Interviewer: Which target is this, and which sequences do we start from?

Designer: The target is a winged helix-turn-helix domain-containing protein from Archaea, and the binder is a nanobody. Residues are numbered sequentially along each chain.

Target: MVESIFGVNAGIVWEALNLNGPMTIDALMKATALNPDEIYGALGWLGRENKISLETRGMARLFSLRS

Starting nanobody, the first current lead: QVQLQESGGGLVQAGGSLRLSCAASGSISSADLLGWYRQAPGKQRELVAVIFSGIIKSADSVKGRFTISRDNAKNTVYLQMDSLRPEDTAVYYCNALSESDFYPSYWGQGTQVTVSS

A model of the two together, with the target as the first chain:
């Protein structure tokens, strides 16, 4: 049961990145309507699955789907 | 592969209701996260609601007005839209996403919902 909600949040964030490309946390909050805790949980799930990368552009940190 | 077909869109007066349906065919079990997104002119496609194994997440803008549900026997997901507002006007898209790998995601062709004031 608990695993299902983390998977749901991961899927929501995954689809946002799939639709929009690289995104900051703030952009993810706007696109997904998830709170920061839910987004970081989703990113943790996706990170454990080797599905995301992190890049810094200027002062912004961008998360994206690994190719 | 999964094929998705939306229906139920149309023109409705503000305060009214519509029920959208999305019939899924093919290997629906591989696409475990089902949902609705919408896109208004000049805006990005945004999440409306998703459902997975009874777990529901909805955008704040539609909470209390829109209800997502799933009928596994019919391979169909529904969006009941009540208390509609002009700002709900958009093309509504059905989405299916495999829980195991998320890729590929599947989209329907969209159904137009227009809410007149």
């Amino acid at each position: 049961m608990v695993e299902s909600i983390f998977g749901v949040n991961a899927g929501i964030v995954w689809e946002a990145l799939n639709l929009n490309g690289p995104m900051t946390i703030d952009a993810l909050m706007k696109a997904t309507a998830l709170n920061p805790d839910e987004i970081y949980g989703a990113l943790g799930w996706l990170g454990r699955e080797n599905k995301i990368s992190l890049e810094t552009r200027g002062m912004a940190r961008l998360f994206s789907l690994r190719s | 592969q999964v094929q998705l077909q939306e229906s139920g869109g149309g023109l409705v007066q503000a305060g009214g209701s519509l029920r959208l349906s999305c019939a899924a065919s093919g290997s629906i079990s591989s696409a475990d996260l089902l949902g609705w997104y919408r896109q208004a002119p000049g805006k990005q496609r945004e999440l409306v609601a998703v459902i997975f194994s009874g777990i529901i997440k909805s955008a704040d803008s539609v909470k209390g007005r829109f209800t997502i549900s799933r009928d596994n026997a019919k391979n169909t997901v529904y969006l009941q839209m009540d208390s509609l507002r002009p700002e709900d006007t958009a093309v509504y898209y059905c989405n299916a996403l495999s829980e195991s790998d998320f890729y590929p995601s599947y989209w329907g062709q969209g159904t137009q919902v227009t809410v007149s004031s």

All the structures and binding outcomes we discuss come from a computer model's predictions; none has been measured.

Interviewer: True or false: F102E would cost the binder some of its predicted binding to the target.

Designer: False; predicted binding is retained, and the current lead stays. F102 sits in CDR3 and lies against the target's A10, G11, W14 and L46. E102 makes only slight contact with the target's W14 and K51. Its neighbors do more, though: binder D101 gains a backbone hydrogen bond to K51, and binder Y103 reaches L46 and hydrogen-bonds to E49. Those gains may offset the lost aromatic contact.

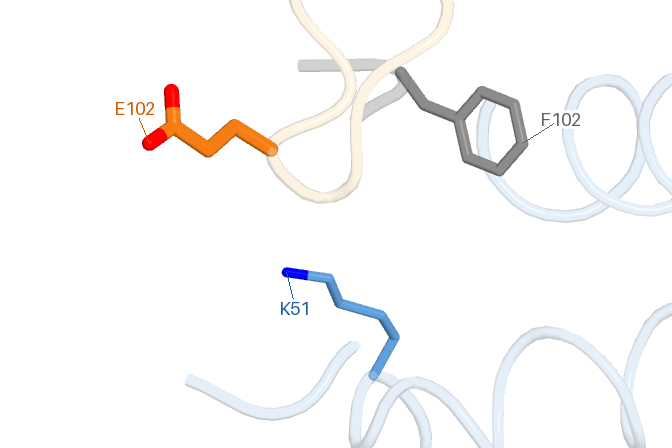
Close-up of F102E, the old binder laid onto the new pose, with the old side chain gray, the new one orange and the target's K51 blue. Dashes in these pictures mark polar contacts in a single prediction; the text counts only contacts that most of the models share.

Interviewer: Next is the double mutant L33F + D101L. Does it leave predicted binding intact?

Designer: No, it is predicted to impair binding, so the lead is unchanged. In CDR1, L33 rests on the target's G11, and F33 spreads over G7, V8 and G11. In CDR3, D101 has a salt bridge with the target's K51; L101 keeps only a backbone hydrogen bond to it. Binder F52 and K57 also pick up contacts, so the list looks richer overall. The contacts don't explain the loss, and the pair doesn't show which mutation is responsible.

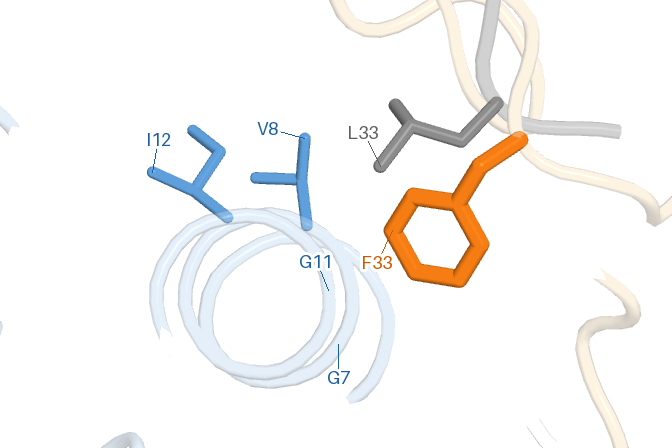
Close-up of L33F, with the target's G7, V8, G11 and I12.

Interviewer: Classify the predicted effect of D101R + F102E on interface affinity: enhancing, neutral or detrimental?

Designer: Neutral, as predicted, and the current lead stays. D101 gives up its salt bridge with the target's K51, but R101 lies against the target's E49 and its backbone hydrogen-bonds to K51. E102 again has little contact where F102 had plenty. Binder Y103 now meets L46 and E49, with a hydrogen bond to E49. A positive arginine near a negative glutamate is a sensible match, which may help balance the losses.

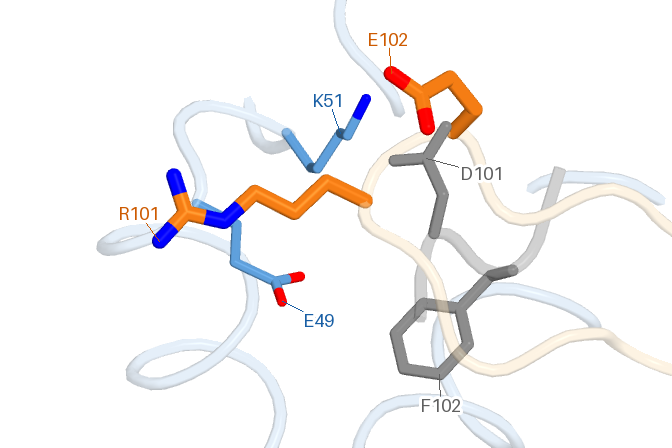
Close-up of F102E + D101R, the old binder laid onto the new pose, with the target's E49 and K51.

Interviewer: Could you give me your best estimate of whether S100N + Y103R strengthens, weakens or preserves binding?

Designer: Preserves it, by this predicted estimate, and the lead doesn't change. Both positions are in CDR3. S100 only grazes the target's K51, and so does N100. Y103 sits against the target's W14, and R103 still does. Elsewhere, binder K57 adds contact with I5 and binder L97 with E15. Arginine is long enough to cover a tryptophan, which may be why the swap is tolerated.

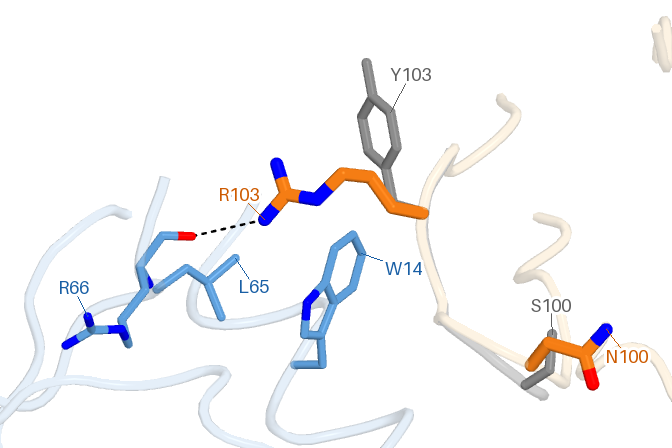
Close-up of Y103R + S100N, with the target's W14, L65 and R66.

Interviewer: True or false: N95H would cost the binder some of its predicted binding.

Designer: True, binding is predicted to be lost, and the current lead stays. N95, at the start of CDR3, has only a light contact with the target's E15. H95 lies against E15 and hydrogen-bonds to it. That looks like an improvement, so the contacts don't explain the result. An added hydrogen bond is no guarantee of a better prediction.

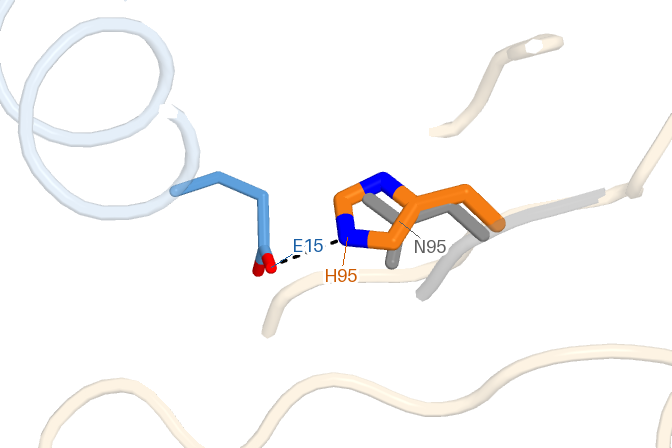
Close-up of N95H, with the target's E15.

Interviewer: Does I55N leave predicted binding intact?

Designer: No, the prediction is weaker binding, and the lead is kept. I55 is in CDR2, nestled against the target's S4, I5 and V8. N55 retains only a slight contact with I5. The likely reason is polarity: asparagine is a poor partner for the greasy side chains of I5 and V8, and it fills less of the space.

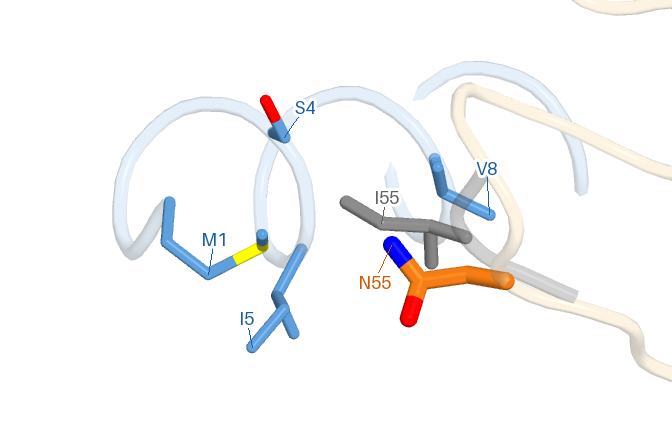
Close-up of I55N, with the target's M1, S4, I5 and V8.

Interviewer: How would you classify D101W + S105N: enhancing, neutral or detrimental?

Designer: Detrimental, and by a large predicted margin; the current lead stays. In the lead, D101 pairs with the target's K51, and S105 hydrogen-bonds to the target's E15 and N18. For the double mutant, the model can't settle on a trustworthy arrangement, so there are no new contacts to interpret. Both new side chains are larger than the ones they replace, which may be a problem, but the pair doesn't separate their effects.

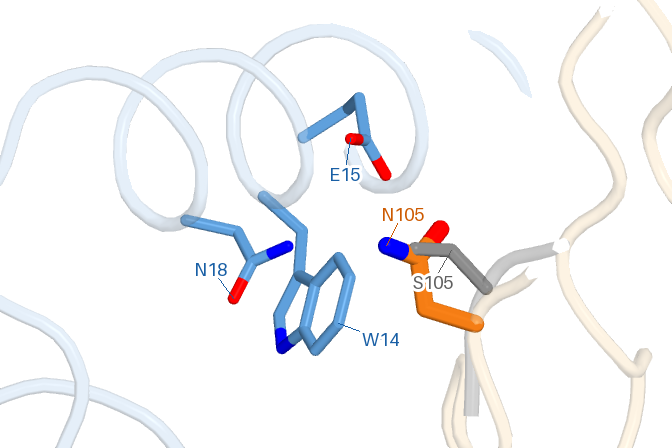
Close-up of S105N, with the target's W14, E15 and N18.

Interviewer: And your best estimate for V50P + F102G: does it strengthen, weaken or preserve binding?

Designer: Weakens, by this predicted estimate, and severely. The lead is unchanged. V50, in CDR2, sits against the target's I12, while F102 covers A10, G11, W14 and L46. Again the model gives no reliable pose for the mutant. Losing the phenylalanine ring is unlikely to be the whole story, because F102E holds its ground. V50P or the combination may matter more, but that remains open.

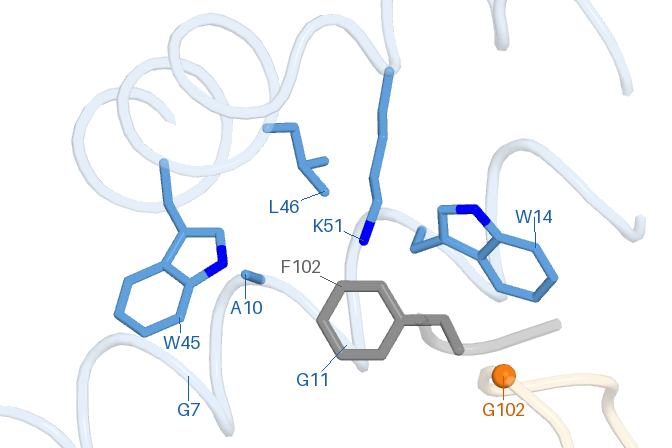
Close-up of F102G, the variant laid onto the earlier design's pose, with the target's G7, A10, G11, W14, W45, L46 and K51.

Interviewer: True or false: A59G + S100A would cost the binder some of its predicted binding.

Designer: False; predicted binding is retained, with no change of lead. A59, at the end of CDR2, brushes the target's A33, and G59 does the same. S100 and A100 both make only faint contact with the target's K51. These are small side chains exchanged for small ones at the fringe of the interface, so little change is expected.

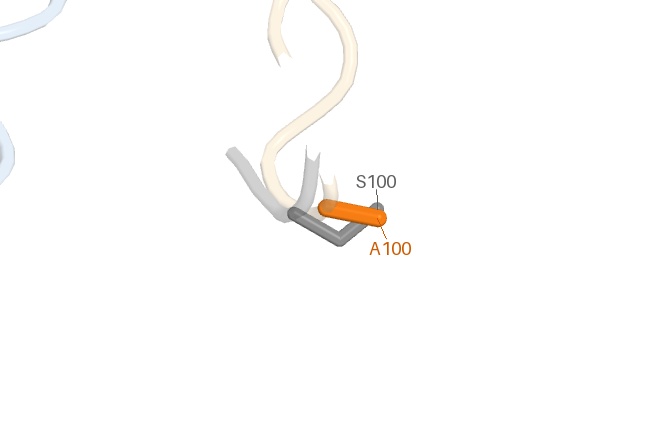
Close-up of S100A, with no target residue close enough to be drawn.

Interviewer: Does F52L leave predicted binding intact?

Designer: Yes, and it is predicted to improve it, so the F52L mutant becomes the current lead. F52, in CDR2, touches the target's S4 and V8. L52 keeps V8 and gives up S4, while binder L97 gains contact with E15. Leucine is smaller than phenylalanine but still greasy, so it may simply suit V8 better.

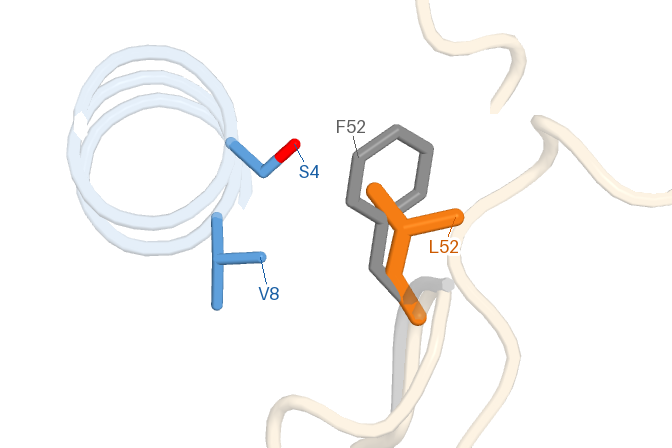
Close-up of F52L, with the target's S4 and V8.

Interviewer: Building on F52L, classify N95R + F102I: enhancing, neutral or detrimental?

Designer: Detrimental, and strongly so in the prediction; the F52L lead stays. N95 has its light contact with the target's E15, and F102 lies over A10, G11, W14 and L46. The mutant has no dependable modelled pose. On charge alone, arginine should suit E15, so the contacts offer no explanation, and the two mutations can't be told apart.

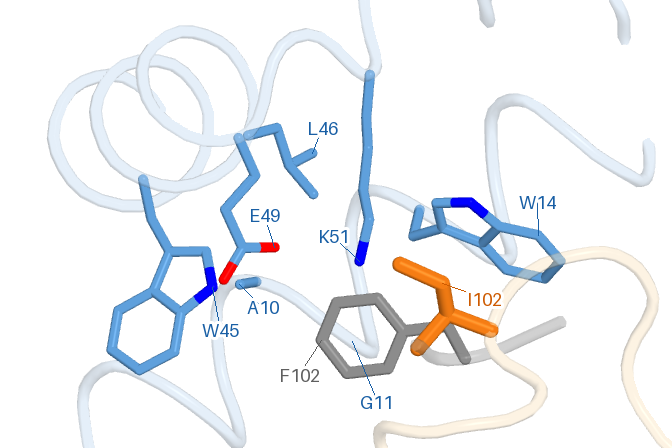
Close-up of F102I, the variant laid onto the earlier design's pose, with the target's A10, G11, W14, W45, L46, E49 and K51.

Interviewer: What is your best estimate for I55W + Y103L: stronger, weaker or preserved binding?

Designer: Weaker, by this predicted estimate, and by a lot; the lead stays. I55 touches the target's S4, I5 and V8, but W55 holds only I5. L103 still rests on W14, as Y103 does. Binder D101 loses its salt bridge with K51, and binder S105 its hydrogen bond to N18, while binder Q44 gains one to N20. Tryptophan may be too bulky for the spot isoleucine fills, though Y103L could share the blame.

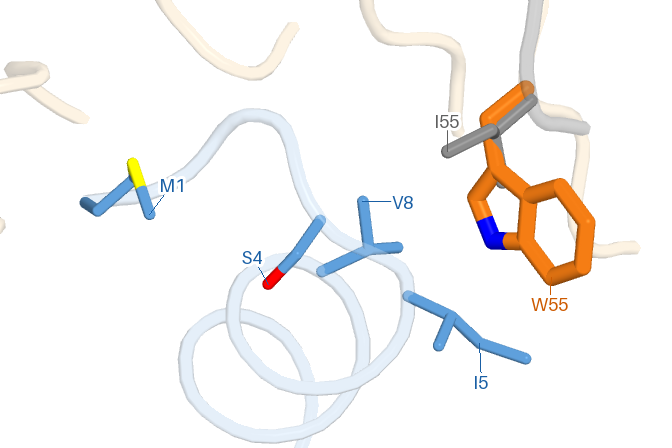
Close-up of I55W, with the target's M1, S4, I5 and V8.

Interviewer: True or false: A31G would cost the binder some of its predicted binding.

Designer: False; binding is predicted to hold, and the current lead remains. A31 is in CDR1 and has no lasting contact with the target, and neither does G31. Removing a tiny side chain that touches nothing probably gives the interface little to notice.

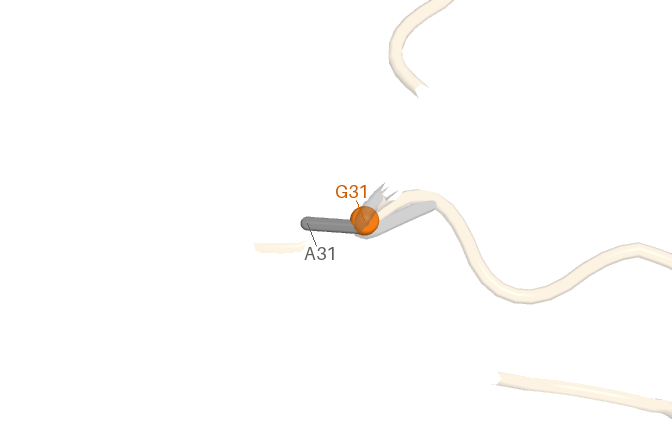
Close-up of A31G, with no target residue close enough to be drawn.

Interviewer: Does S100G + P104L leave predicted binding intact?

Designer: Yes, and it is predicted to strengthen it, so this mutant takes over as the current lead. Neither G100 nor L104 has a steady contact with the target. Around them, binder K57 gains I5 and binder Y103 gains L46. Against that, L97 loses E15, F102 loses A10, D101 loses its salt bridge with K51, and binder E99 ends up near the target's E49, negative beside negative. With such a mixed balance, the contacts don't explain the gain, and neither mutation can claim it.

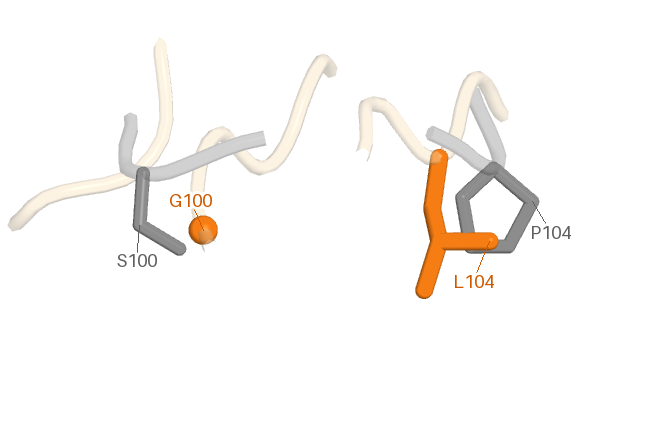
Close-up of S100G + P104L, with no target residue close enough to be drawn.

Interviewer: On that new lead, how do you classify D101R: enhancing, neutral or detrimental?

Designer: Neutral, as predicted, so the lead stays without it. D101 now only skims the target's K51, and R101 does likewise. With no salt bridge left to break, reversing the charge probably costs little.

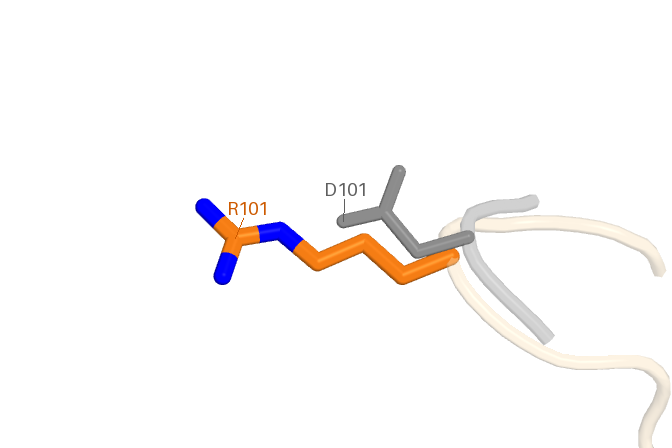
Close-up of D101R, with no target residue close enough to be drawn.

Interviewer: And E99M + D101R: does your best estimate say strengthens, weakens or preserves?

Designer: Strengthens, by this predicted estimate, and it becomes the current lead. E99 sits near the target's E49 with the same charge; M99 instead makes light contact with G7 and G11. R101 gains a backbone hydrogen bond to K51, and binder Y103 now also rests against E49. D101R alone is neutral on this same background, so the gain points to E99M, alone or in combination. Relief from the like-charge clash is a plausible reason.

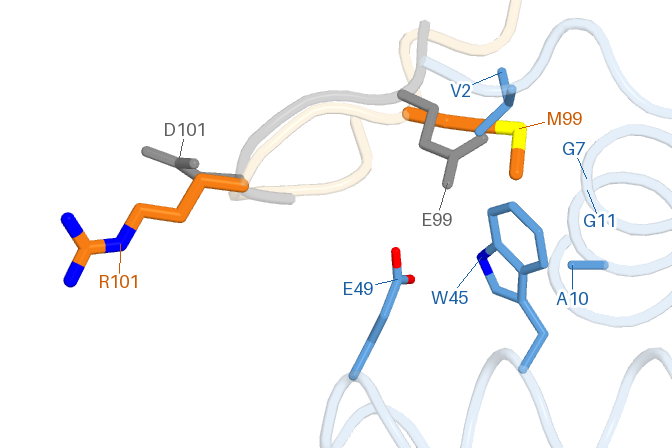
Close-up of E99M + D101R, with the target's V2, G7, A10, G11, W45 and E49.

Interviewer: Which design is the overall best, then?

Designer: This last one. It carries F52L, E99M, S100G, D101R and P104L, and its predicted binding is far better than the starting nanobody's.

Final nanobody: QVQLQESGGGLVQAGGSLRLSCAASGSISSADLLGWYRQAPGKQRELVAVILSGIIKSADSVKGRFTISRDNAKNTVYLQMDSLRPEDTAVYYCNALSMGRFYLSYWGQGTQVTVSS

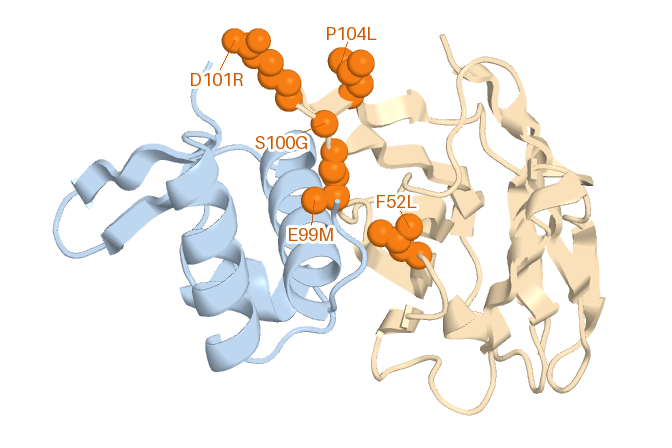
The whole final complex, target pale blue and binder pale orange, with the side chains that differ from the start as orange spheres.

Interviewer: What does this target want from a binder?

Designer: The predictions favor a greasy core with a few well-placed polar contacts. In CDR2, L52 and I55 cover the target's V8, I5 and S4. Position 55 wants a mid-sized greasy side chain: asparagine weakens the prediction, and tryptophan appears in a pair that fails badly. L33 and V50 add greasy contact with V8, G11 and I12, and L97 with G11 and W14.

For polar partners, K57 forms a salt bridge with the target's E38, and S105 hydrogen-bonds to E15. Y103 spans W14, L46, E49 and K51. Arginine there is tolerated alongside S100N, while leucine is tested only in a losing pair.

Near the target's E49, avoid negative charge: replacing E99 with methionine is the likeliest source of the last gain. Position 101 accepts arginine, but leucine and tryptophan occur only in losing pairs. Position 102 tolerates glutamate, whereas glycine and isoleucine come in pairs that collapse. N95 is best left alone, even though histidine's extra contacts look attractive. The lasting lesson is that more contacts don't always mean a better prediction.